The target is the cytochrome c biogenesis heme-transporting ATPase CcmA, from Burkholderiales.

Target sequence: MKRAPFQACALACERGGRRLFEGVDFALSEGEALWLSGANGSGKTSLLRLLAGLGLPAEGEVCWRGKPVRELREDYHRHVLYCGHAAGVKDDLSAWENVVYGAALSGRRVSRGQAEAALARAGLDHVAMLPAHALSQGQRRRVALARLYLDPLPPLLLLDEPFTALDAQAVQALCERLAAHLDGGGMAVYTTHQAHSLRPQRLQRLDLDQLAAGHGDQQAWRTDQLSAPSRAAGVSAQARARPAAHVQGARP

Starting minibinder: MKILLKILKQIEKEGNKEMLDDIEENAYPGYDIKDHLILLAVYVDGYSKEKVEKIQKEVKKEDDEDDDDYYYRLVEKLVEEFEKLEE

Modelled complex:
């Protein structure tokens, strides 16, 4: 029996009595990332939350180092950094205090110096002392993401649209941060509308549009091309046709 | 004012909804608001779990009280006790 560090096995998800997807299978090894794609409403955020252990799947299991995450509970969360779509910043806390707060939600105690250093790496050192209500929406987003610049990162990153509302320099800096994480043997699962987020040879793709509920006997896809250069060979039916390194085209 | 007290006062001012959203978005599923308040106290300002548990035990849920009202009283008690510590 093969033990991958991070696996999803036959996952299904229901919301409001309606099945969003089923038959989700993948495995990540150290140094690999998964680009999760699909139309809005296909369940990308719901899948990320299941992978984060923030809910129970309708069917299947999420496994961390061979153990179901539901059995690991808080032990699993120490290995994961989940950056969801909603910015959870407190208006009356300063930017650096919000970094401390955000880290605490993941069970991590962070000093003021560490929080300020993370903000400097996020390009926010000049506003570190300001309360969040004095920040622009873009600055508040960067405060919420500043945890990604804390050292060390946990081995697994789960990122919901992490590039949204960032300028080109901030996107480049985040891409470099993520690349270094993967080079160090970390893993990541993320959503994005931007095509050039990470190096293609370490990237798998999972397209939820091909796994949406209503297909009955939805095909599982395999990860047999996990380390192949410029290809994401996930277990989805379309994985071998579309390397994640493909530059953006027209967006239907 | 320490960070924890700022957080607790903002929750007190804004009600339980933001706290419940924080639990759903960021905290380990399957634990409740008591666990969440301990997590914040421990990891934000470094208080002991035992100190927070002692304070929480002074606020017992009443038989007919819904969970939201009980949890709000827990927050009010924590604000009261941590304000005394900063005096």
């Amino acid at each position: 029996m093969k033990r991958a560090p991070f696996q999803a096995c036959a996952l299904a998800c229901e919301r409001g009595g309606r099945r969003l997807f089923e038959g989700v299978d993948f495995a990540l090894s150290e140094g690999e990332a998964l680009w999760l794609s699909g139309a809005n409403g296909s369940g990308k955020t719901s899948l990320l939350r299941l992978l984060a252990g923030l809910g129970l799947p309708a069917e299947g299991e999420v496994c961390w180092r061979g153990k179901p995450v539901r059995e690991l509970r808080e032990d699993y969360h120490r290995h994961v950094l989940y950056c969801g779509h909603a910015a959870g910043v407190k208006d009356d806390l300063s930017a650096w205090e919000n970094v401390v707060y955000g880290a605490a939600l993941s069970g991590r105690r962070v000093s003021r110096g560490q929080a300020e250093a993370a903000l400097a790496r996020a390009g926010l050192d000049h506003v570190a002392m300001l309360p969040a209500h004095a920040l622009s929406q873009g600055q508040r987003r960067r405060v919420a993401l500043a945890r990604l610049y804390l050292d060390p990162l946990p081995p697994l990153l789960l990122l919901d649209e992490p590039f949204t509302a960032l300028d080109a320099q901030a996107v480049q800096a985040l891409c470099e941060r993520l690349a270094a994480h993967l080079d160090g043997g970390g893993m990541a699962v993320y959503t994005t509308h931007q095509a050039h987020s990470l190096r293609p040879q370490r990237l798998q793709r999972l397209d939820l549009d091909q796994l949406a509920a209503g297909h009955g006997d939805q095909q599982a896809w395999r990860t047999d091309q996990l380390s192949a250069p410029s290809r994401a060979a996930g277990v989805s039916a379309q994985a071998r046709a579309r390397p994640a390194a493909h530059v953006q085209g027209a967006r239907p | 004012m320490k960070i924890l007290l700022k957080i607790l006062k903002q929750i007190e001012k804004e009600g339980n909804k933001e706290m419940l959203d924080d639990i759903e978005e960021n905290a380990y599923p399957g634990y409740d608001i008591k666990d969440h308040l301990i997590l914040l106290a421990v990891y934000v300002d470094g208080y002991s779990k035992e100190k927070v548990e002692k304070i929480q035990k002074e606020v017992k849920k009443e038989d007919d009280e819904d969970d939201d009202d009980y949890y709000y009283r827990l927050v009010e008690k924590l604000v009261e006790e941590f304000e005394k510590l900063e005096e």

All structures and binding effects here come from computation, not measurement.

## Round 1

Problem: What do D22E and G30Y do to the starting binder?

Solution: They are predicted to diminish binding and are dropped. The longer E22 in helix 2 keeps the salt bridge to target K90 but loses the hydrogen bond to target Y101. Loop residue Y30 newly reaches target R70 and R73, while binder E18 leaves target K90.

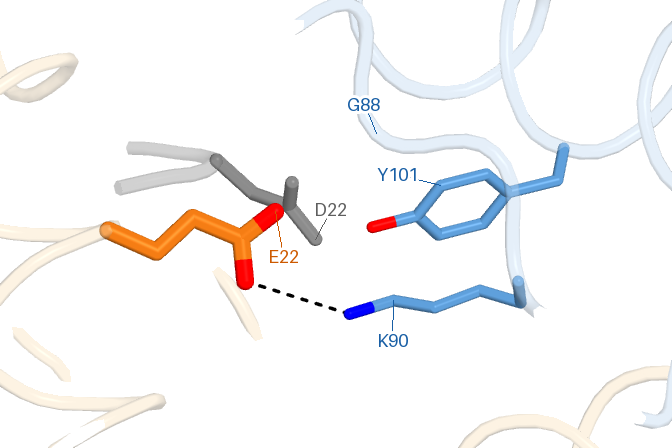
D22E near target K90 and Y101, with the old side chain gray, the new one orange and target residues blue. Throughout, dashed lines are the polar contacts of just the one model drawn; some don't hold up in repeat predictions, and the text doesn't count them.

## Round 2

Problem: How does the loop pair P29W and G30Y fare?

Solution: Predicted binding diminishes, so the start remains the running best. Binder position 29 trades target L54 for L56 and R70, and Y30 meets target R73. Losing the contacts of binder I3 and E18 with target L93 and K90 may outweigh these gains.

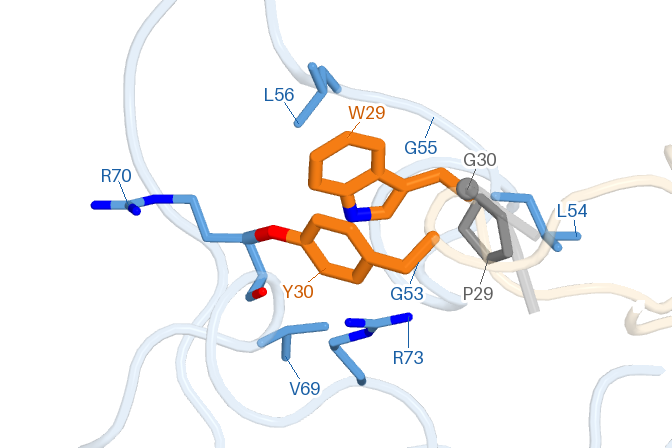
P29W and G30Y beside target L54, L56, R70 and R73.

## Round 3

Problem: What happens with Y28Q and P29W?

Solution: This pair is also expected to diminish binding and is discarded. Binder Y28 lies against target R73, E74 and H77, whereas Q28 contacts target L54. The binder shifts, with W29 against target A52, G53 and H77. The lost ring may matter, but neither mutation is tested alone.

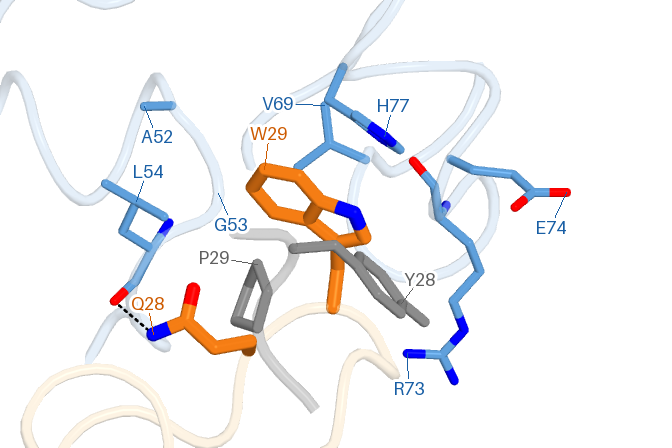
Y28Q and P29W among target G53, L54, R73, E74 and H77.

## Round 4

Problem: What follows from K6R and I7V in helix 1?

Solution: Modelled binding diminishes sharply, and neither is kept. Binder R6 retains the salt bridge to target E97 but trades its packing for a hydrogen bond to the target's D92 backbone. The smaller V7 leaves target Y101 and only grazes target L93, and the binder moves.

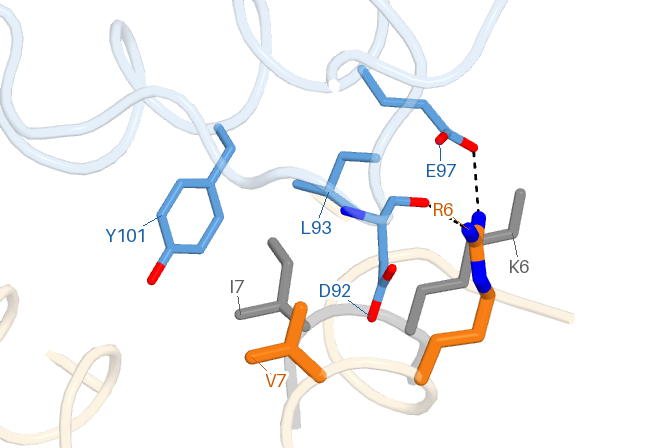
K6R and I7V with target D92, L93, E97 and Y101.

## Round 5

Problem: How do G30Y and F82L affect the binder?

Solution: They are predicted to diminish binding greatly, so the running best stands. Binder Y30 gains contact with target H77, while position 82 in helix 5 has no lasting contact either way. The contacts do not explain so large a drop.

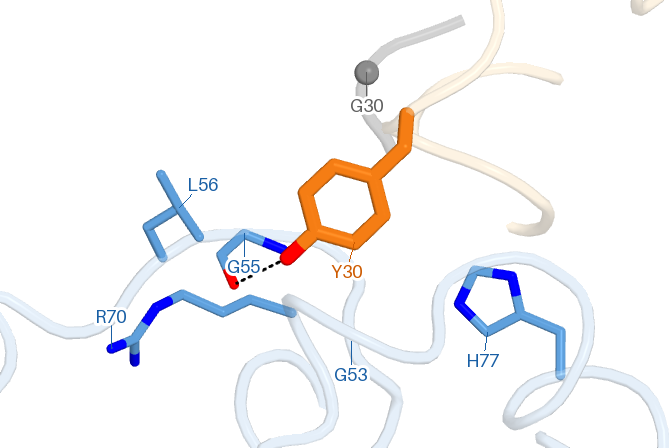
G30Y near target L56, R70 and H77.

## Round 6

Problem: What results from I7V with V42I?

Solution: Computed binding diminishes steeply, and the pair is set aside. Beforehand, binder I7 rests on target L93 and Y101, and V42 in helix 3 brushes target R109. The variant cannot be placed reliably, leaving the cause unclear.

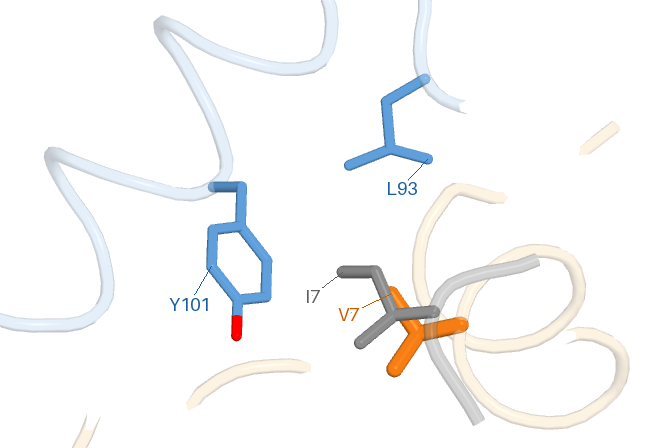
I7V with target L93 and Y101.

## Round 7

Problem: What do Q10N and P29H bring?

Solution: They are expected to diminish binding and are not retained. In helix 1, N10 turns a faint contact with target D92 into a hydrogen bond. Binder H29 leaves target L54 for G53, L56 and R70. Binder I3 and E18 again lose target L93 and K90, possibly offsetting the new contacts.

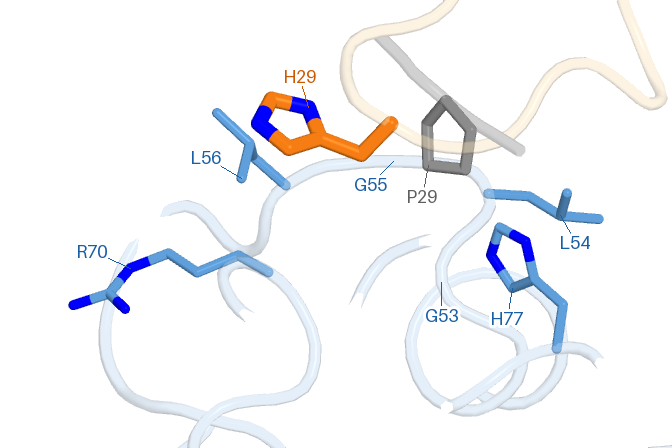
P29H beside target G53, L54, L56 and R70.

## Round 8

Problem: How does I7V fare with V44A?

Solution: The pair is predicted to boost binding and makes the new running best. Binder V7 keeps target Y101 but releases L93, and position 44 in helix 3 still only skims the target. Binder H36 gains a hydrogen bond to target Y101 and contact with L105, while the binder's V42 backbone bonds to target R109. Smaller side chains may let helix 3 settle better. Since I7V also appears in two losing pairs, its partner seems to matter.

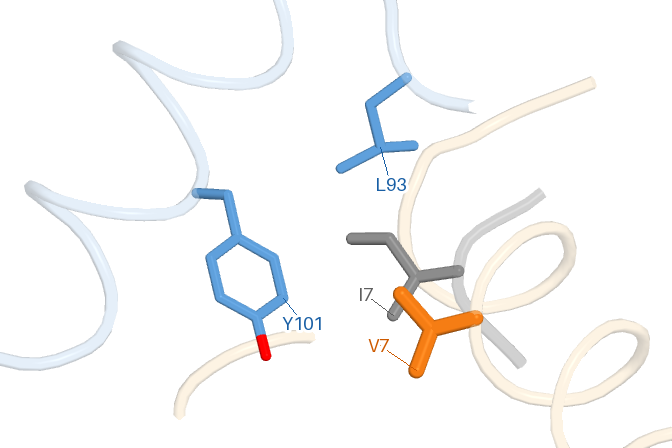
I7V beside target L93 and Y101.

## Round 9

Problem: What do I3W and K6R do to this running best?

Solution: They greatly diminish predicted binding and are dropped. In helix 1, bulky W3 gains target W96 and Y101 but loses L93. Binder R6 keeps only its salt bridge to target E97, and binder H36 loses its hydrogen bond to target Y101. Both R6 variants lose lysine's packing, a possible shared cost.

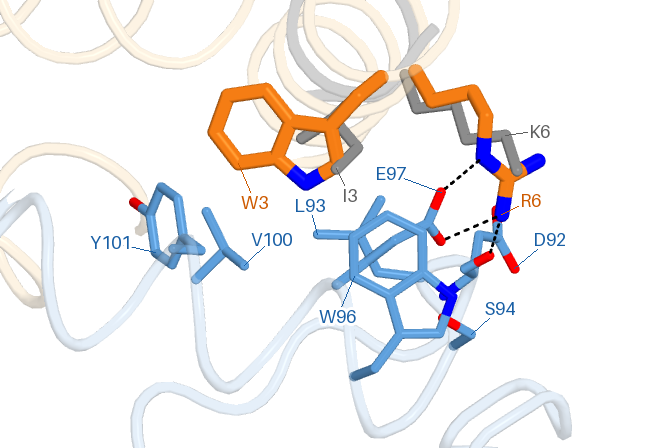
I3W and K6R among target L93, W96, E97 and Y101.

## Round 10

Problem: What is the effect of G15D and Y43N?

Solution: Predicted binding is about unchanged, and the running best stays. Loop position 15 makes no stable target contact. In helix 3, N43 loses target R108 but keeps A104, G107 and R109, and its new hydrogen bond to the target's A104 backbone may compensate for the missing ring.

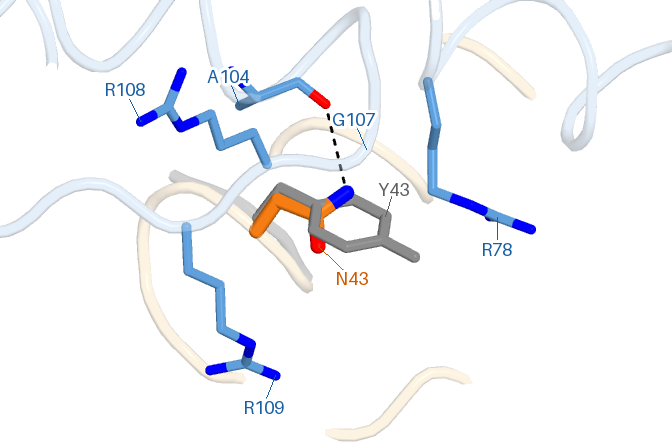
Y43N with target A104, G107, R108 and R109.

## Round 11

Problem: How do E24D and G46D compare with the running best?

Solution: Computed binding holds roughly level, so neither is adopted. Loop residue D46 forms a salt bridge with target R109, while position 24 in helix 2 loses its backbone hydrogen bond to target R49. Gain and loss may cancel.

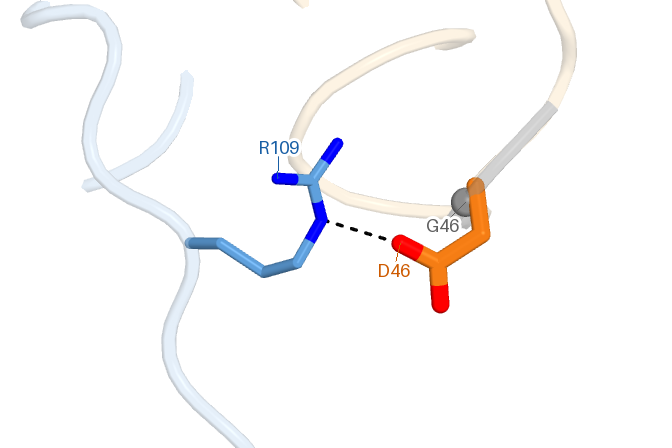
G46D beside target R109.

## Round 12

Problem: What comes of V7F and V42L?

Solution: Little change in binding is predicted, and the running best is unaltered. The larger F7 keeps target Y101 and adds K90. Binder L42 preserves the hydrogen bond to target R109, which uses the binder's backbone and so need not depend on valine.

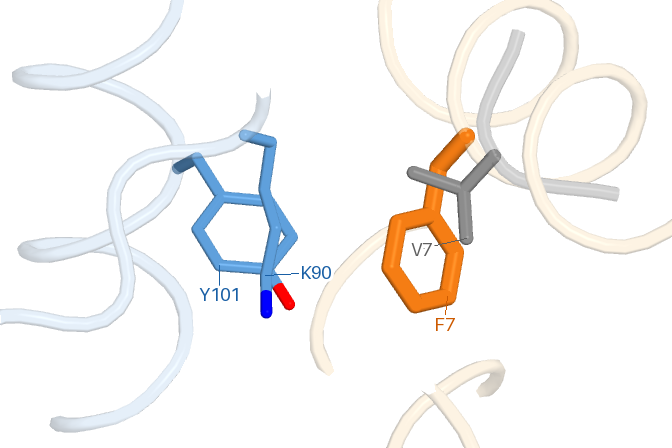
V7F with target K90 and Y101.

## Round 13

Problem: What happens with I3K and E25L?

Solution: Binding is predicted to diminish severely, and both are rejected. No dependable bound structure emerges. Lysine puts a charge where binder I3 meets target L93, E97 and V100, and leucine cannot replace the salt bridge from E25 in helix 2 to target R49. Either could be responsible.

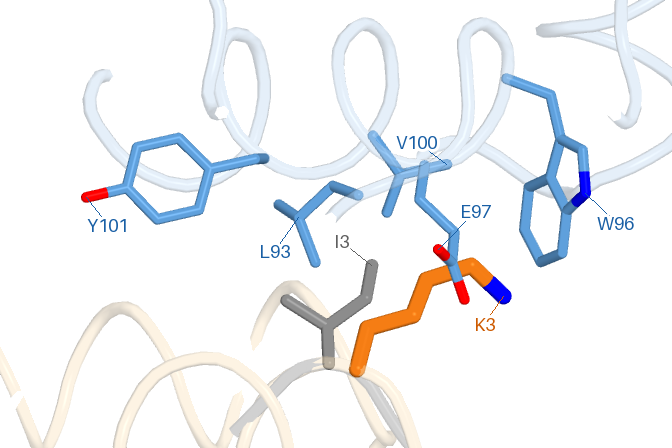
I3K laid onto the earlier pose, near target L93, E97 and V100.

## Round 14

Problem: How do K17E and E25D in helix 2 fare?

Solution: They leave modelled binding much the same and are not carried forward. Binder position 17 has no persistent target contact. Binder D25 loses the salt bridge to target R49 but keeps its backbone hydrogen bond, suggesting that the bridge is dispensable.

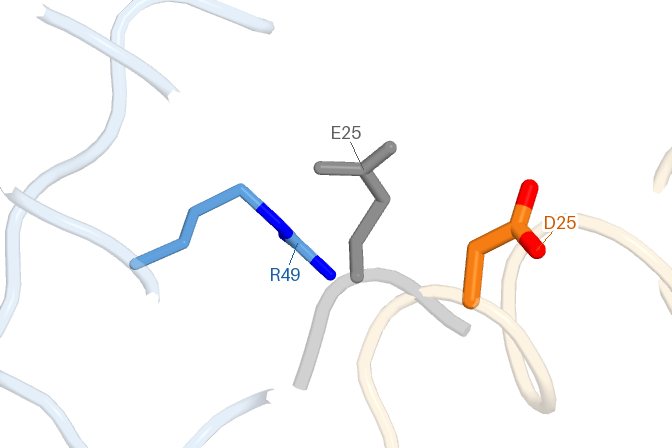
E25D beside target R49.

## Round 15

Problem: What do I3T and Y43N do together?

Solution: They are expected to diminish binding strongly, so the running best holds. The smaller, polar T3 keeps target L93 but loses E97 and V100, and binder N43 loses target R109. Because Y43N is tolerated in round 10, I3T is the likelier cause.

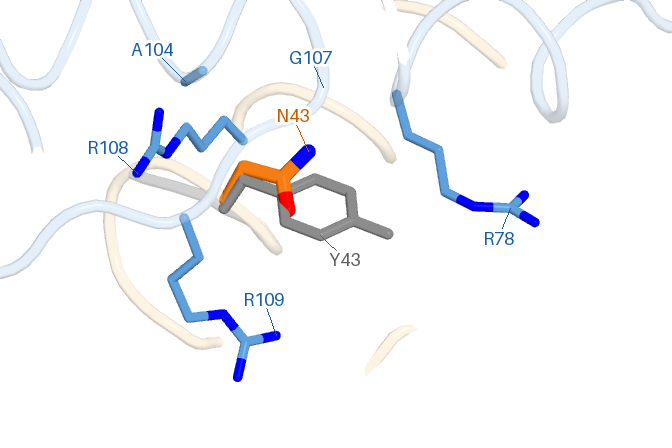
Y43N near target A104, G107, R108 and R109.

## Round 16

Problem: What results from D22E with P29W?

Solution: Predicted binding gets a boost, and both join the running best. Binder E22 keeps the salt bridge to target K90 but loses the hydrogen bond to target Y101. Like the proline it replaces here, W29 lies on target G55 and L56, and it adds a main-chain hydrogen bond with target G53 that may anchor the loop. Each mutation appears in earlier losing pairs, so context probably matters.

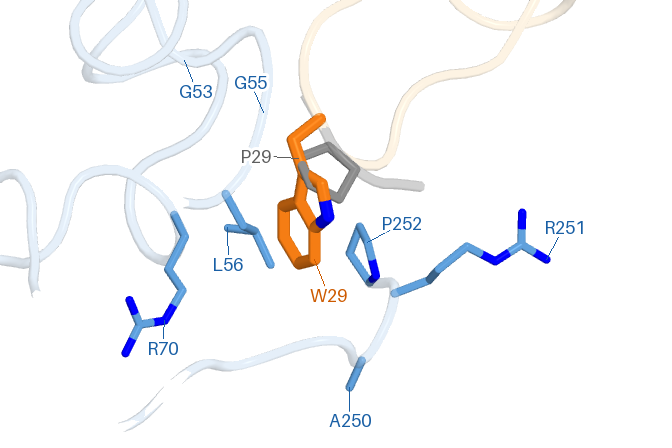
P29W with target G53, G55, L56 and R70.

## What this target wants

The overall best carries I7V, D22E, P29W and V44A, which together are predicted to boost binding greatly over the start.

Final sequence: MKILLKVLKQIEKEGNKEMLDEIEENAYWGYDIKDHLILLAVYADGYSKEKVEKIQKEVKKEDDEDDDDYYYRLVEKLVEEFEKLEE

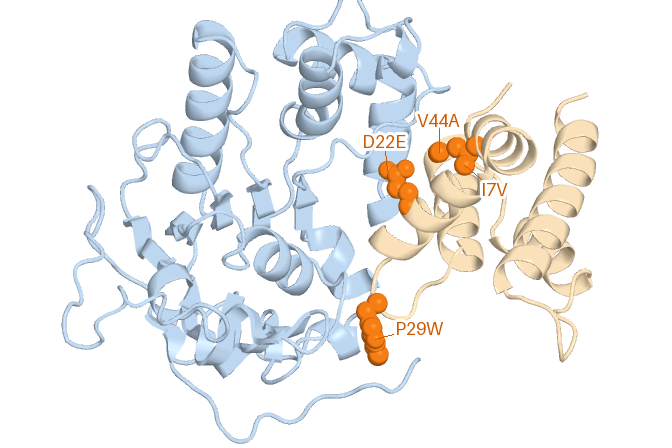
The final complex, with the target pale blue, the binder pale orange and the changed side chains as orange spheres.

In binder helix 1, the predictions favor a medium-sized hydrophobic I3 against target L93 and V100, and K6 for both packing and a salt bridge with target E97. A hydrophobic residue at binder position 7 covers target Y101. In helix 2, they favor an acid at 22 facing target K90, with the backbone of 25 and polar N26 bonding to target R49.

In the binder loop, the favored design sets aromatic Y28, W29 and Y31 against target G53 to L56, R73 and H77. In helix 3, binder H36, L39 and L40 cover target Y101 and L105, while Y43, next to a small A44, lies along target A104 and G107 to R109.

The predictions disfavor pairs that put a charged, polar or very bulky residue at binder position 3, arginine at 6, glutamine at 28 or tyrosine at 30. Since every mutation comes with a partner, each of these preferences is an inference.